# Side-chain swaps in a minibinder against an FMN-dependent dehydrogenase

The target is an FMN-dependent dehydrogenase from Actinomycetes, or possibly one domain of it. Its binding site combines exposed strands with neighboring loops and part of a helix.

Target sequence: MPSYRTVLTVAALRPGRSPGDVEDAARAAVEATTTLEAFQVGIVAGEPHVTVRFTGVDDAEAREVHERVTVAVDAVAETPRRLLGKVVAGRTVPLATGPGAWRE

The starting minibinder, 75 residues long: PEWKRLFDGLMEKVKAMPKTKKGFREIVFEFIEFRNAAEKLTDELSEKEFEEVIAESEKRVNEGFPEQAKEKNNQ

Backbone model:
Amino acid sequence: MPSYRTVLTVAALRPGRSPGDVEDAARAAVEATTTLEAFQVGIVAGEPHVTVRFTGVDDAEAREVHERVTVAVDAVAETPRRLLGKVVAGRTVPLATGPGAWRE
Amino acid sequence: PEWKRLFDGLMEKVKAMPKTKKGFREIVFEFIEFRNAAEKLTDELSEKEFEEVIAESEKRVNEGFPEQAKEKNNQ
């Protein structure tokens, strides 16, 4: 089954929140409907980010999971930039997502 | 300078933190706090100087956690 990634830049934890809350939120959001394959944090070009890798049957499911993860993590941390990608031959291929309808 | 005091504080945390996946996660979030605080010091750092400080801080964090930093990408 295909693997996908939600990559969220992290600007700040919301008040009273911890790094563990971010992982917990992401895990709960993914595992509601599919498998969490990995949760990673890092810094790229001075920008902190979290990467949530998960299983999806197709791009449509992946978009639904991505939106759910994004909403769940945004409740605990400020995430100004977001990317959904498909893992193809060990590379992340960006997928078009809606304009984040819940943020309109 | 205040930025240097903040930078030295971050470096002490990097030195003291267990070299584990959890420790690296904690340091990444400490880096977030440092970046946010340093960004406000516009009377001490120009935009270019701020970028240089952040780049050096990222380098030091990655050097302090070489195995964990290598896993930041795909798998």

The site centers on the target strand from F39 to V44, which turns at A45 and G46 and returns through P48, H49 and T51. Alongside lie the loop from V10 to L13 and a helix bearing P19, V22 and E23.

Each step makes one or more swaps in the current lead, the best design so far. All structures and binding outcomes here are computed, not measured.

## F24I

Would the F24I variant be preferred over the starting design? No, the start is predicted to bind better.

In the binder's second helix, F24 rests against target V41 and G42, whereas isoleucine only grazes V41. Hydrogen bonds from binder R35 to target G46 and from binder N74 to target R5 also disappear. The branched side chain may fit poorly against this strand, and F24 stays.

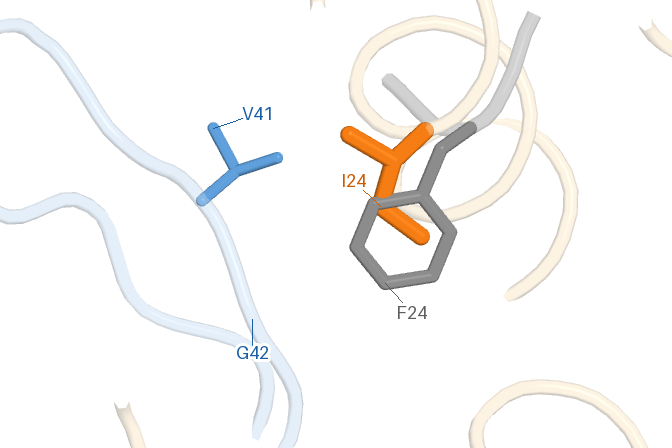
F24I beside target V41 and G42, with the old side chain gray, the new one orange and target residues blue. Each close-up shows one of several predicted models, with close polar atoms joined by dashes; some don't hold up in repeat predictions, and the text doesn't count them.

## E58L

Is E58L predicted to improve on the current lead? No, the two are roughly equal.

E58, in the binder's third helix, lies against target I43 and hydrogen-bonds to the backbone of A45 and G46. Leucine gives up those bonds but touches I43 and G46, while binder F24 loses contact with the strand. Nonpolar packing may offset the lost bonds. The swap is not kept.

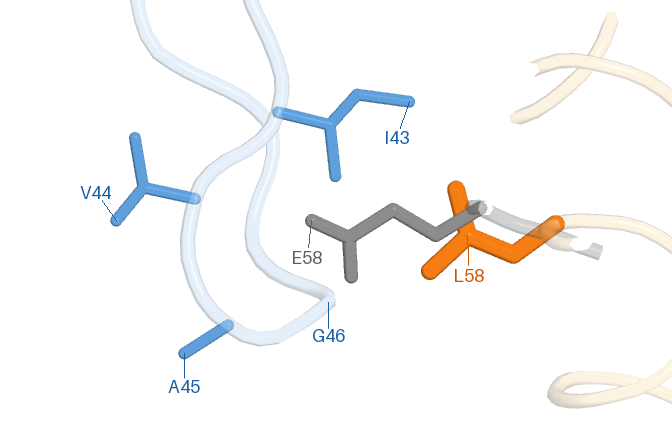
E58L with target I43, V44, A45 and G46.

## N36Q

Can N36Q be regarded as beneficial for engaging the target? No, it is predicted to be detrimental.

N36, in the binder's second helix, hydrogen-bonds to the backbone of target A11. Glutamine carries the same amide one carbon farther out, touching A12 and bonding to the L13 backbone instead. The shorter reach seems to suit this loop better, and N36 remains.

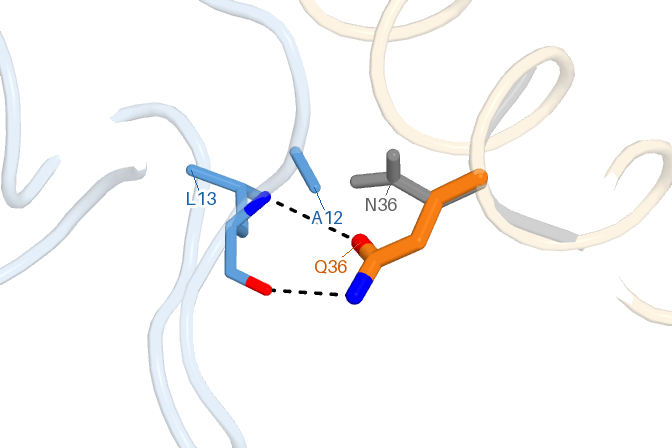
N36Q near target A12 and L13, with the old binder laid onto the new pose.

## R25N and F29M

What is the expected affinity change when R25N and F29M are made together? A decrease.

Both sit in the binder's second helix. Asparagine keeps R25's contact with target V41 but, being neutral, cannot keep its salt bridge to E23. Methionine preserves F29's contacts with target P19 and V22 but misses L13. Either loss could be responsible, and a new hydrogen bond from binder K21 to the target F39 backbone does not rescue the pair. Neither swap is kept.

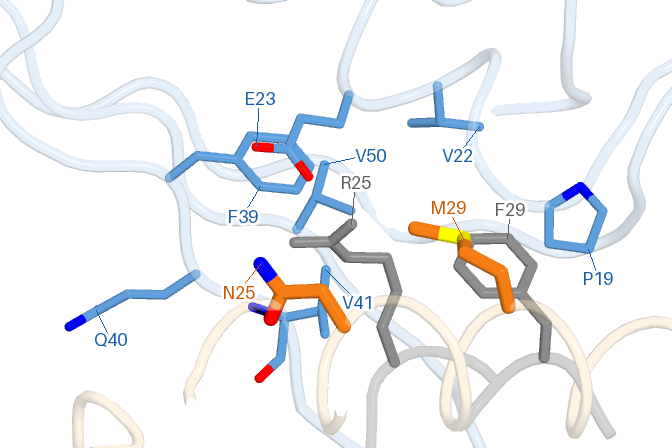
R25N and F29M among target residues including P19, V22, E23 and V41.

## K72F

Would K72F make this binder worse or better at binding the target? Better, according to the prediction.

K72, in the binder's fourth helix, hydrogen-bonds to the backbone of target I43. Phenylalanine instead spreads across Q40, V41, G42, V44 and T51, and binder Q75 gains contact with target Q40 and a hydrogen bond to T51. Covering the strands with a flat ring probably contributes more than an exposed lysine's bond. K72F becomes the current lead.

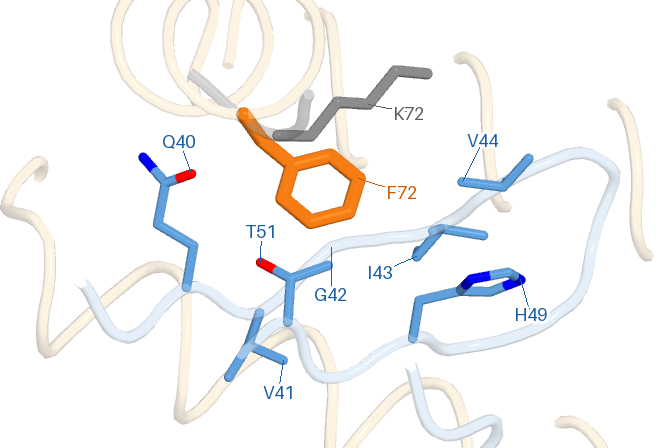
K72F with the target strand from Q40 to V44, plus H49 and T51.

## V28M

Would the V28M variant be preferred over the current lead? No, the lead is predicted to bind far better.

From the binder's second helix, V28 nestles against target V41, G42 and I43. Methionine keeps V41 and reaches P48 but leaves G42 and I43, and binder F31 loses touch with target G46. The longer chain may not fit where helix and strand come close together. V28 stays.

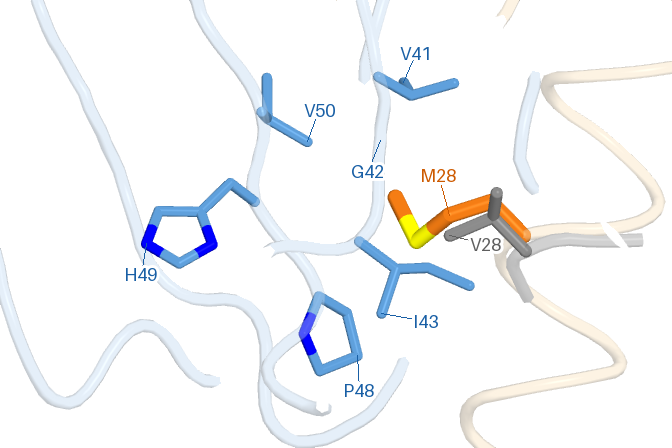
V28M with target V41 to I43 and P48 to V50.

## F72N

Is the F72N variant predicted to be an improvement? No, it is a step backward.

Asparagine hydrogen-bonds to the backbone of target V41 but surrenders the ring's broad coverage of the strands, and binder Q75 no longer leans on target Q40. As with lysine, a backbone bond appears to be a poor substitute for aromatic packing here. The lead keeps F72.

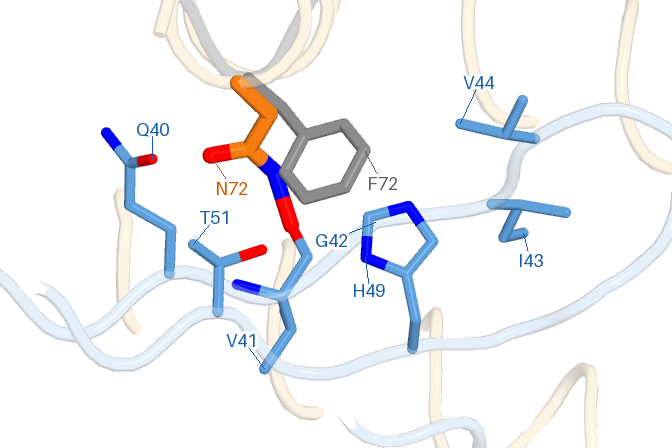
F72N over target Q40 to V44, H49 and T51.

## K21R

Can K21R be counted as helpful for binding? No, it is predicted to be inconsequential.

K21, in the binder's second helix, only brushes target F39 and Q40. Arginine retains the positive charge but makes no lasting contact. There seems to be little to lose at this edge of the interface, and the lead is unchanged.

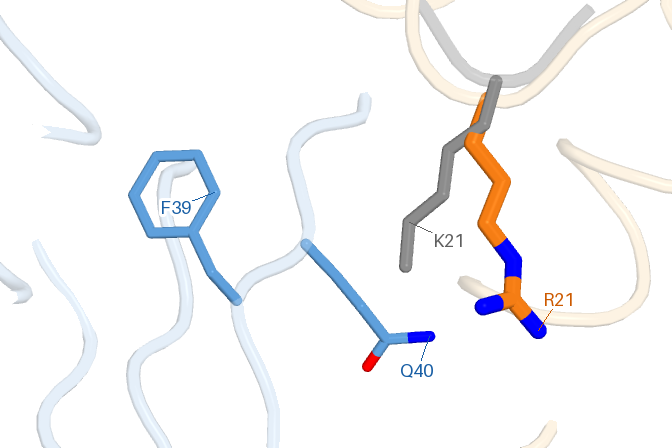
K21R near target F39 and Q40.

## K21Q

What affinity change is expected for K21Q? None to speak of.

Glutamine removes the charge along with lysine's faint contact with target F39 and Q40. Elsewhere, binder R25 picks up target F39, while binder Q75 lets go of target T51. A positive charge at position 21 thus appears dispensable, but the swap is not carried forward.

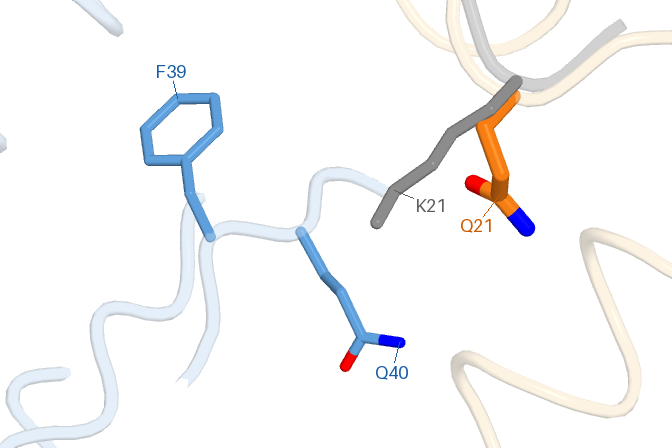
K21Q near target F39 and Q40.

## F29V and N36Y

Hypothetically, would F29V with N36Y make binding worse or better? Far worse, by the prediction.

Binder F29 spans target L13, P19 and V22, a hydrophobic patch of which valine reaches only P19. Tyrosine at binder position 36 loses the hydrogen bond to the target A11 backbone and merely skims that residue. Both swaps plausibly hurt, although this step cannot apportion the damage. Both are dropped.

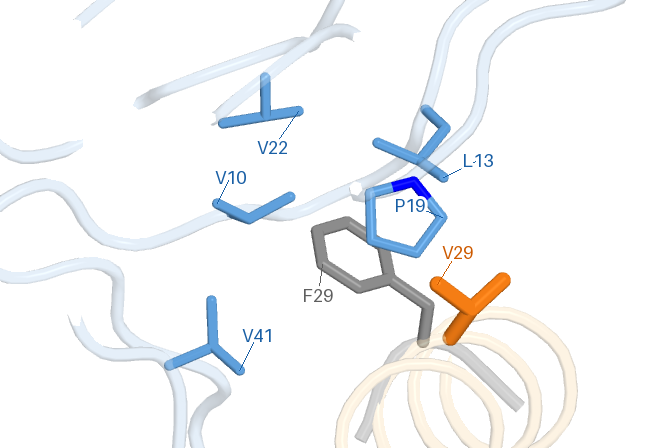
F29V with target V10, L13, P19, V22 and V41.

## F24Q

Would F24Q be preferred over the current lead? No, neither is predicted to bind better.

In this lead, binder F24 rests only on target G42. Glutamine exchanges that contact for a hydrogen bond to the V41 backbone, which may be an even trade. Isoleucine could offer no such bond, though it was also tried in a different lead. F24 is retained.

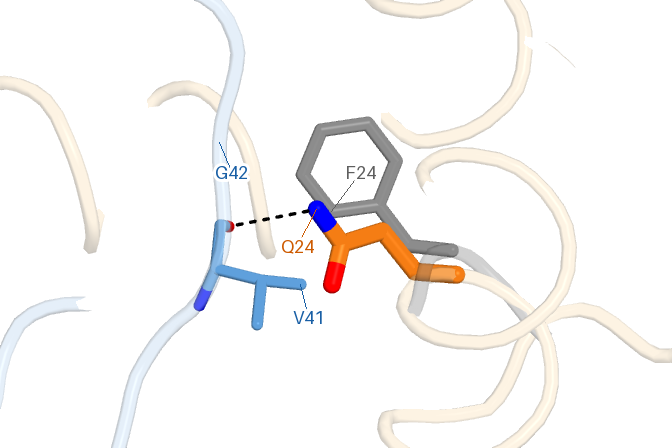
F24Q beside target V41 and G42.

## V28A

Is V28A predicted to improve on the current lead? No, it is a setback.

Alanine still touches target V41 but falls short of G42 and I43. Methionine lost those same contacts, so failure with both a smaller and a larger side chain suggests that valine's compact, branched shape matches this stretch of strand. V28 stays.

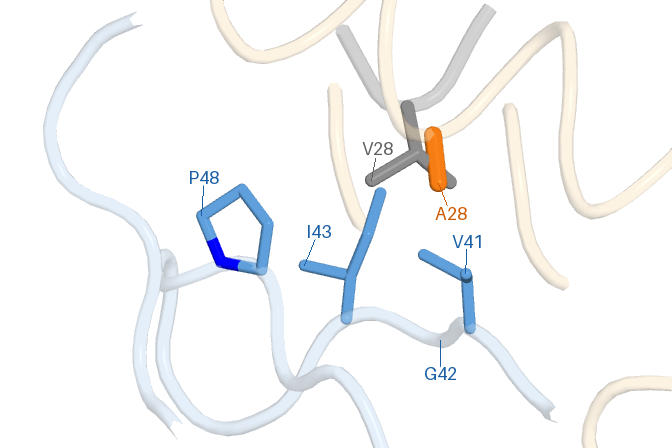
V28A with target V41, G42, I43 and P48.

## E26D and F72W

Can E26D together with F72W be regarded as beneficial? Yes, the pair is predicted to help binding.

Tryptophan keeps the phenylalanine's contacts and extends to target H49. In the binder's second helix, D26 touches target P19 just as E26 did, and neighboring R25 gains contact with target F39. The larger ring is a tempting explanation, but this step isolates neither swap. Both enter the current lead.

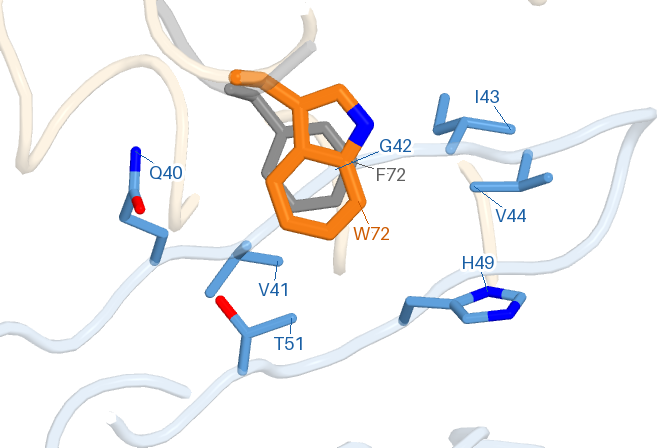
F72W over target Q40 to V44, H49 and T51.

## E39K and W72F

What is the expected affinity change for E39K combined with W72F? Essentially none.

Binder position 39, in the second helix, makes no stable target contact with either charge. Phenylalanine at 72 loses target H49 and T51 but still covers Q40, V41, G42 and V44. Either ring may suffice, or the charge reversal may mask a loss, so tryptophan alone cannot be credited with the previous gain. The lead keeps E39 and W72.

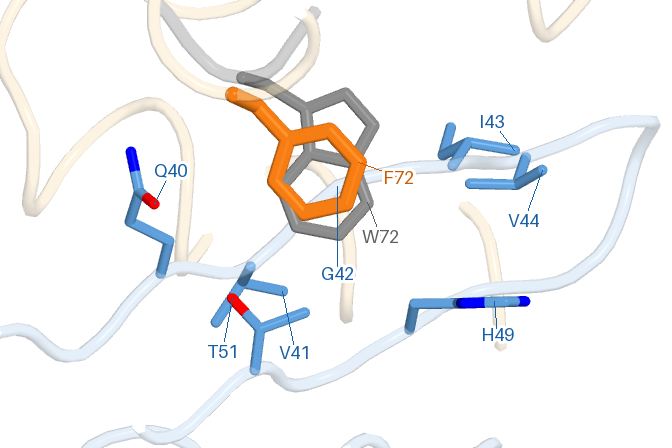
W72F over target Q40 to V44, H49 and T51.

## I32L

Would I32L leave this binder worse or better at engaging the target? Better, as modelled.

I32, in the binder's second helix, touches target V10 and P48. Leucine keeps P48 and trades V10 for A11 and A12. Binder V28 also gains target P48, and binder I54 gains target G46. Since the side chains are equal in size, moving the branch outward probably improves the fit against the loop. I32L joins the current lead.

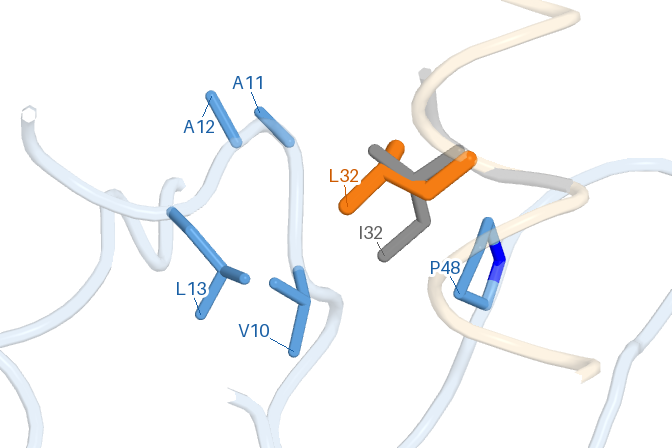
I32L with target V10 to L13 and P48.

## K21R and W72N

Would a variant with K21R and W72N be preferred over the current lead? No, the lead is predicted to bind better.

Binder R21 now forms a salt bridge with target E23 and a hydrogen bond to the F39 backbone. Binder N72 replaces tryptophan's wide footprint with a bond to the target V41 backbone. Earlier, K21R alone was neutral and F72N was harmful, so the missing ring is the likelier cause. Neither swap is kept.

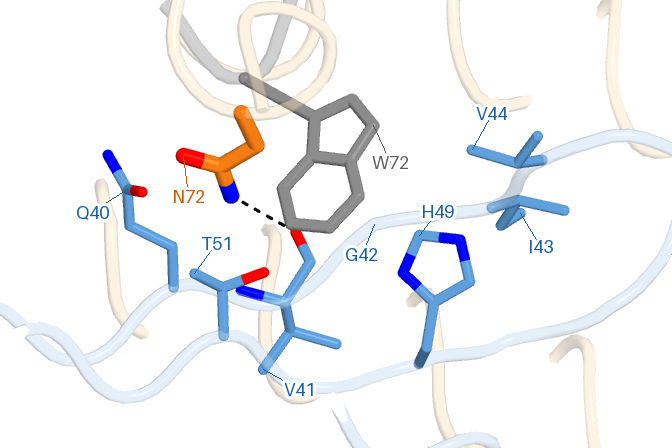
W72N over target Q40 to V44, H49 and T51.

## K21I

Is K21I predicted to be an improvement? No, it comes out about level.

Lysine's glancing contact with target F39 disappears, and isoleucine finds no steady partner. Charged, polar and hydrophobic replacements have each made little difference alone, suggesting that binder position 21 contributes little. The lead keeps K21.

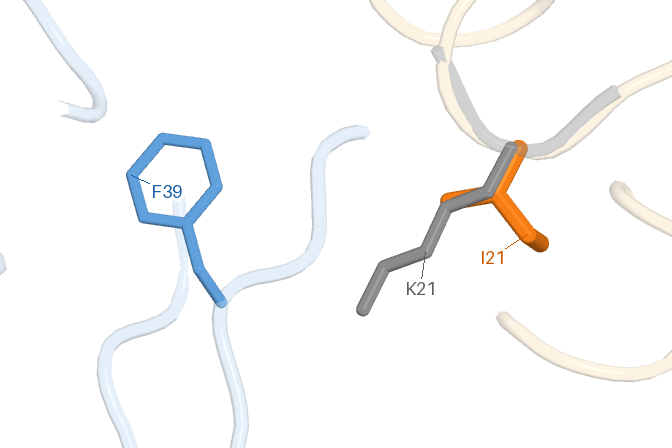
K21I near target F39.

## E26D, I32L and K72W together

The best design of the series carries E26D, I32L and K72W. It is predicted to bind far better than the start, and its interface is modelled with confidence.

Final sequence: PEWKRLFDGLMEKVKAMPKTKKGFRDIVFEFLEFRNAAEKLTDELSEKEFEEVIAESEKRVNEGFPEQAKEWNNQ

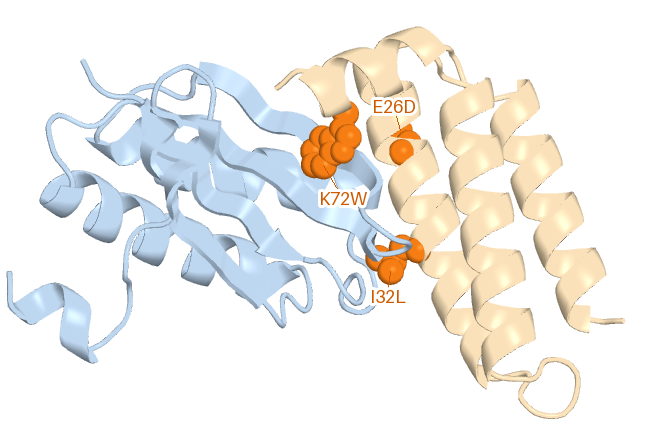
The whole final complex, with the target pale blue, the binder pale orange and side chains that differ from the start as orange spheres.

## What this target wants from a binder

The predictions favor an aromatic ring at binder position 72, either tryptophan or phenylalanine, lying across the target strand from Q40 to V44. Along the binder's second helix, they favor closely fitted hydrophobic side chains: valine at 28 against target V41 to I43, and leucine at 32 against target A11, A12 and P48. Phenylalanine at 29 appears to suit the target patch of L13, P19 and V22, though it was changed only in paired swaps. Binder F31, I54 and V61 add packing around target I43 and G46 but were never varied.

Among polar contacts, the predictions favor binder N36 bonding to the target A11 backbone, and possibly binder R25 pairing with target E23. Binder position 21 is permissive, 58 tolerates leucine, and 24 tolerates glutamine. The changes to avoid, on these predictions, are lysine or asparagine in place of the ring at 72, a longer or shorter side chain at 28, a larger one at 36, isoleucine at 24 and, probably, loss of the ring at 29.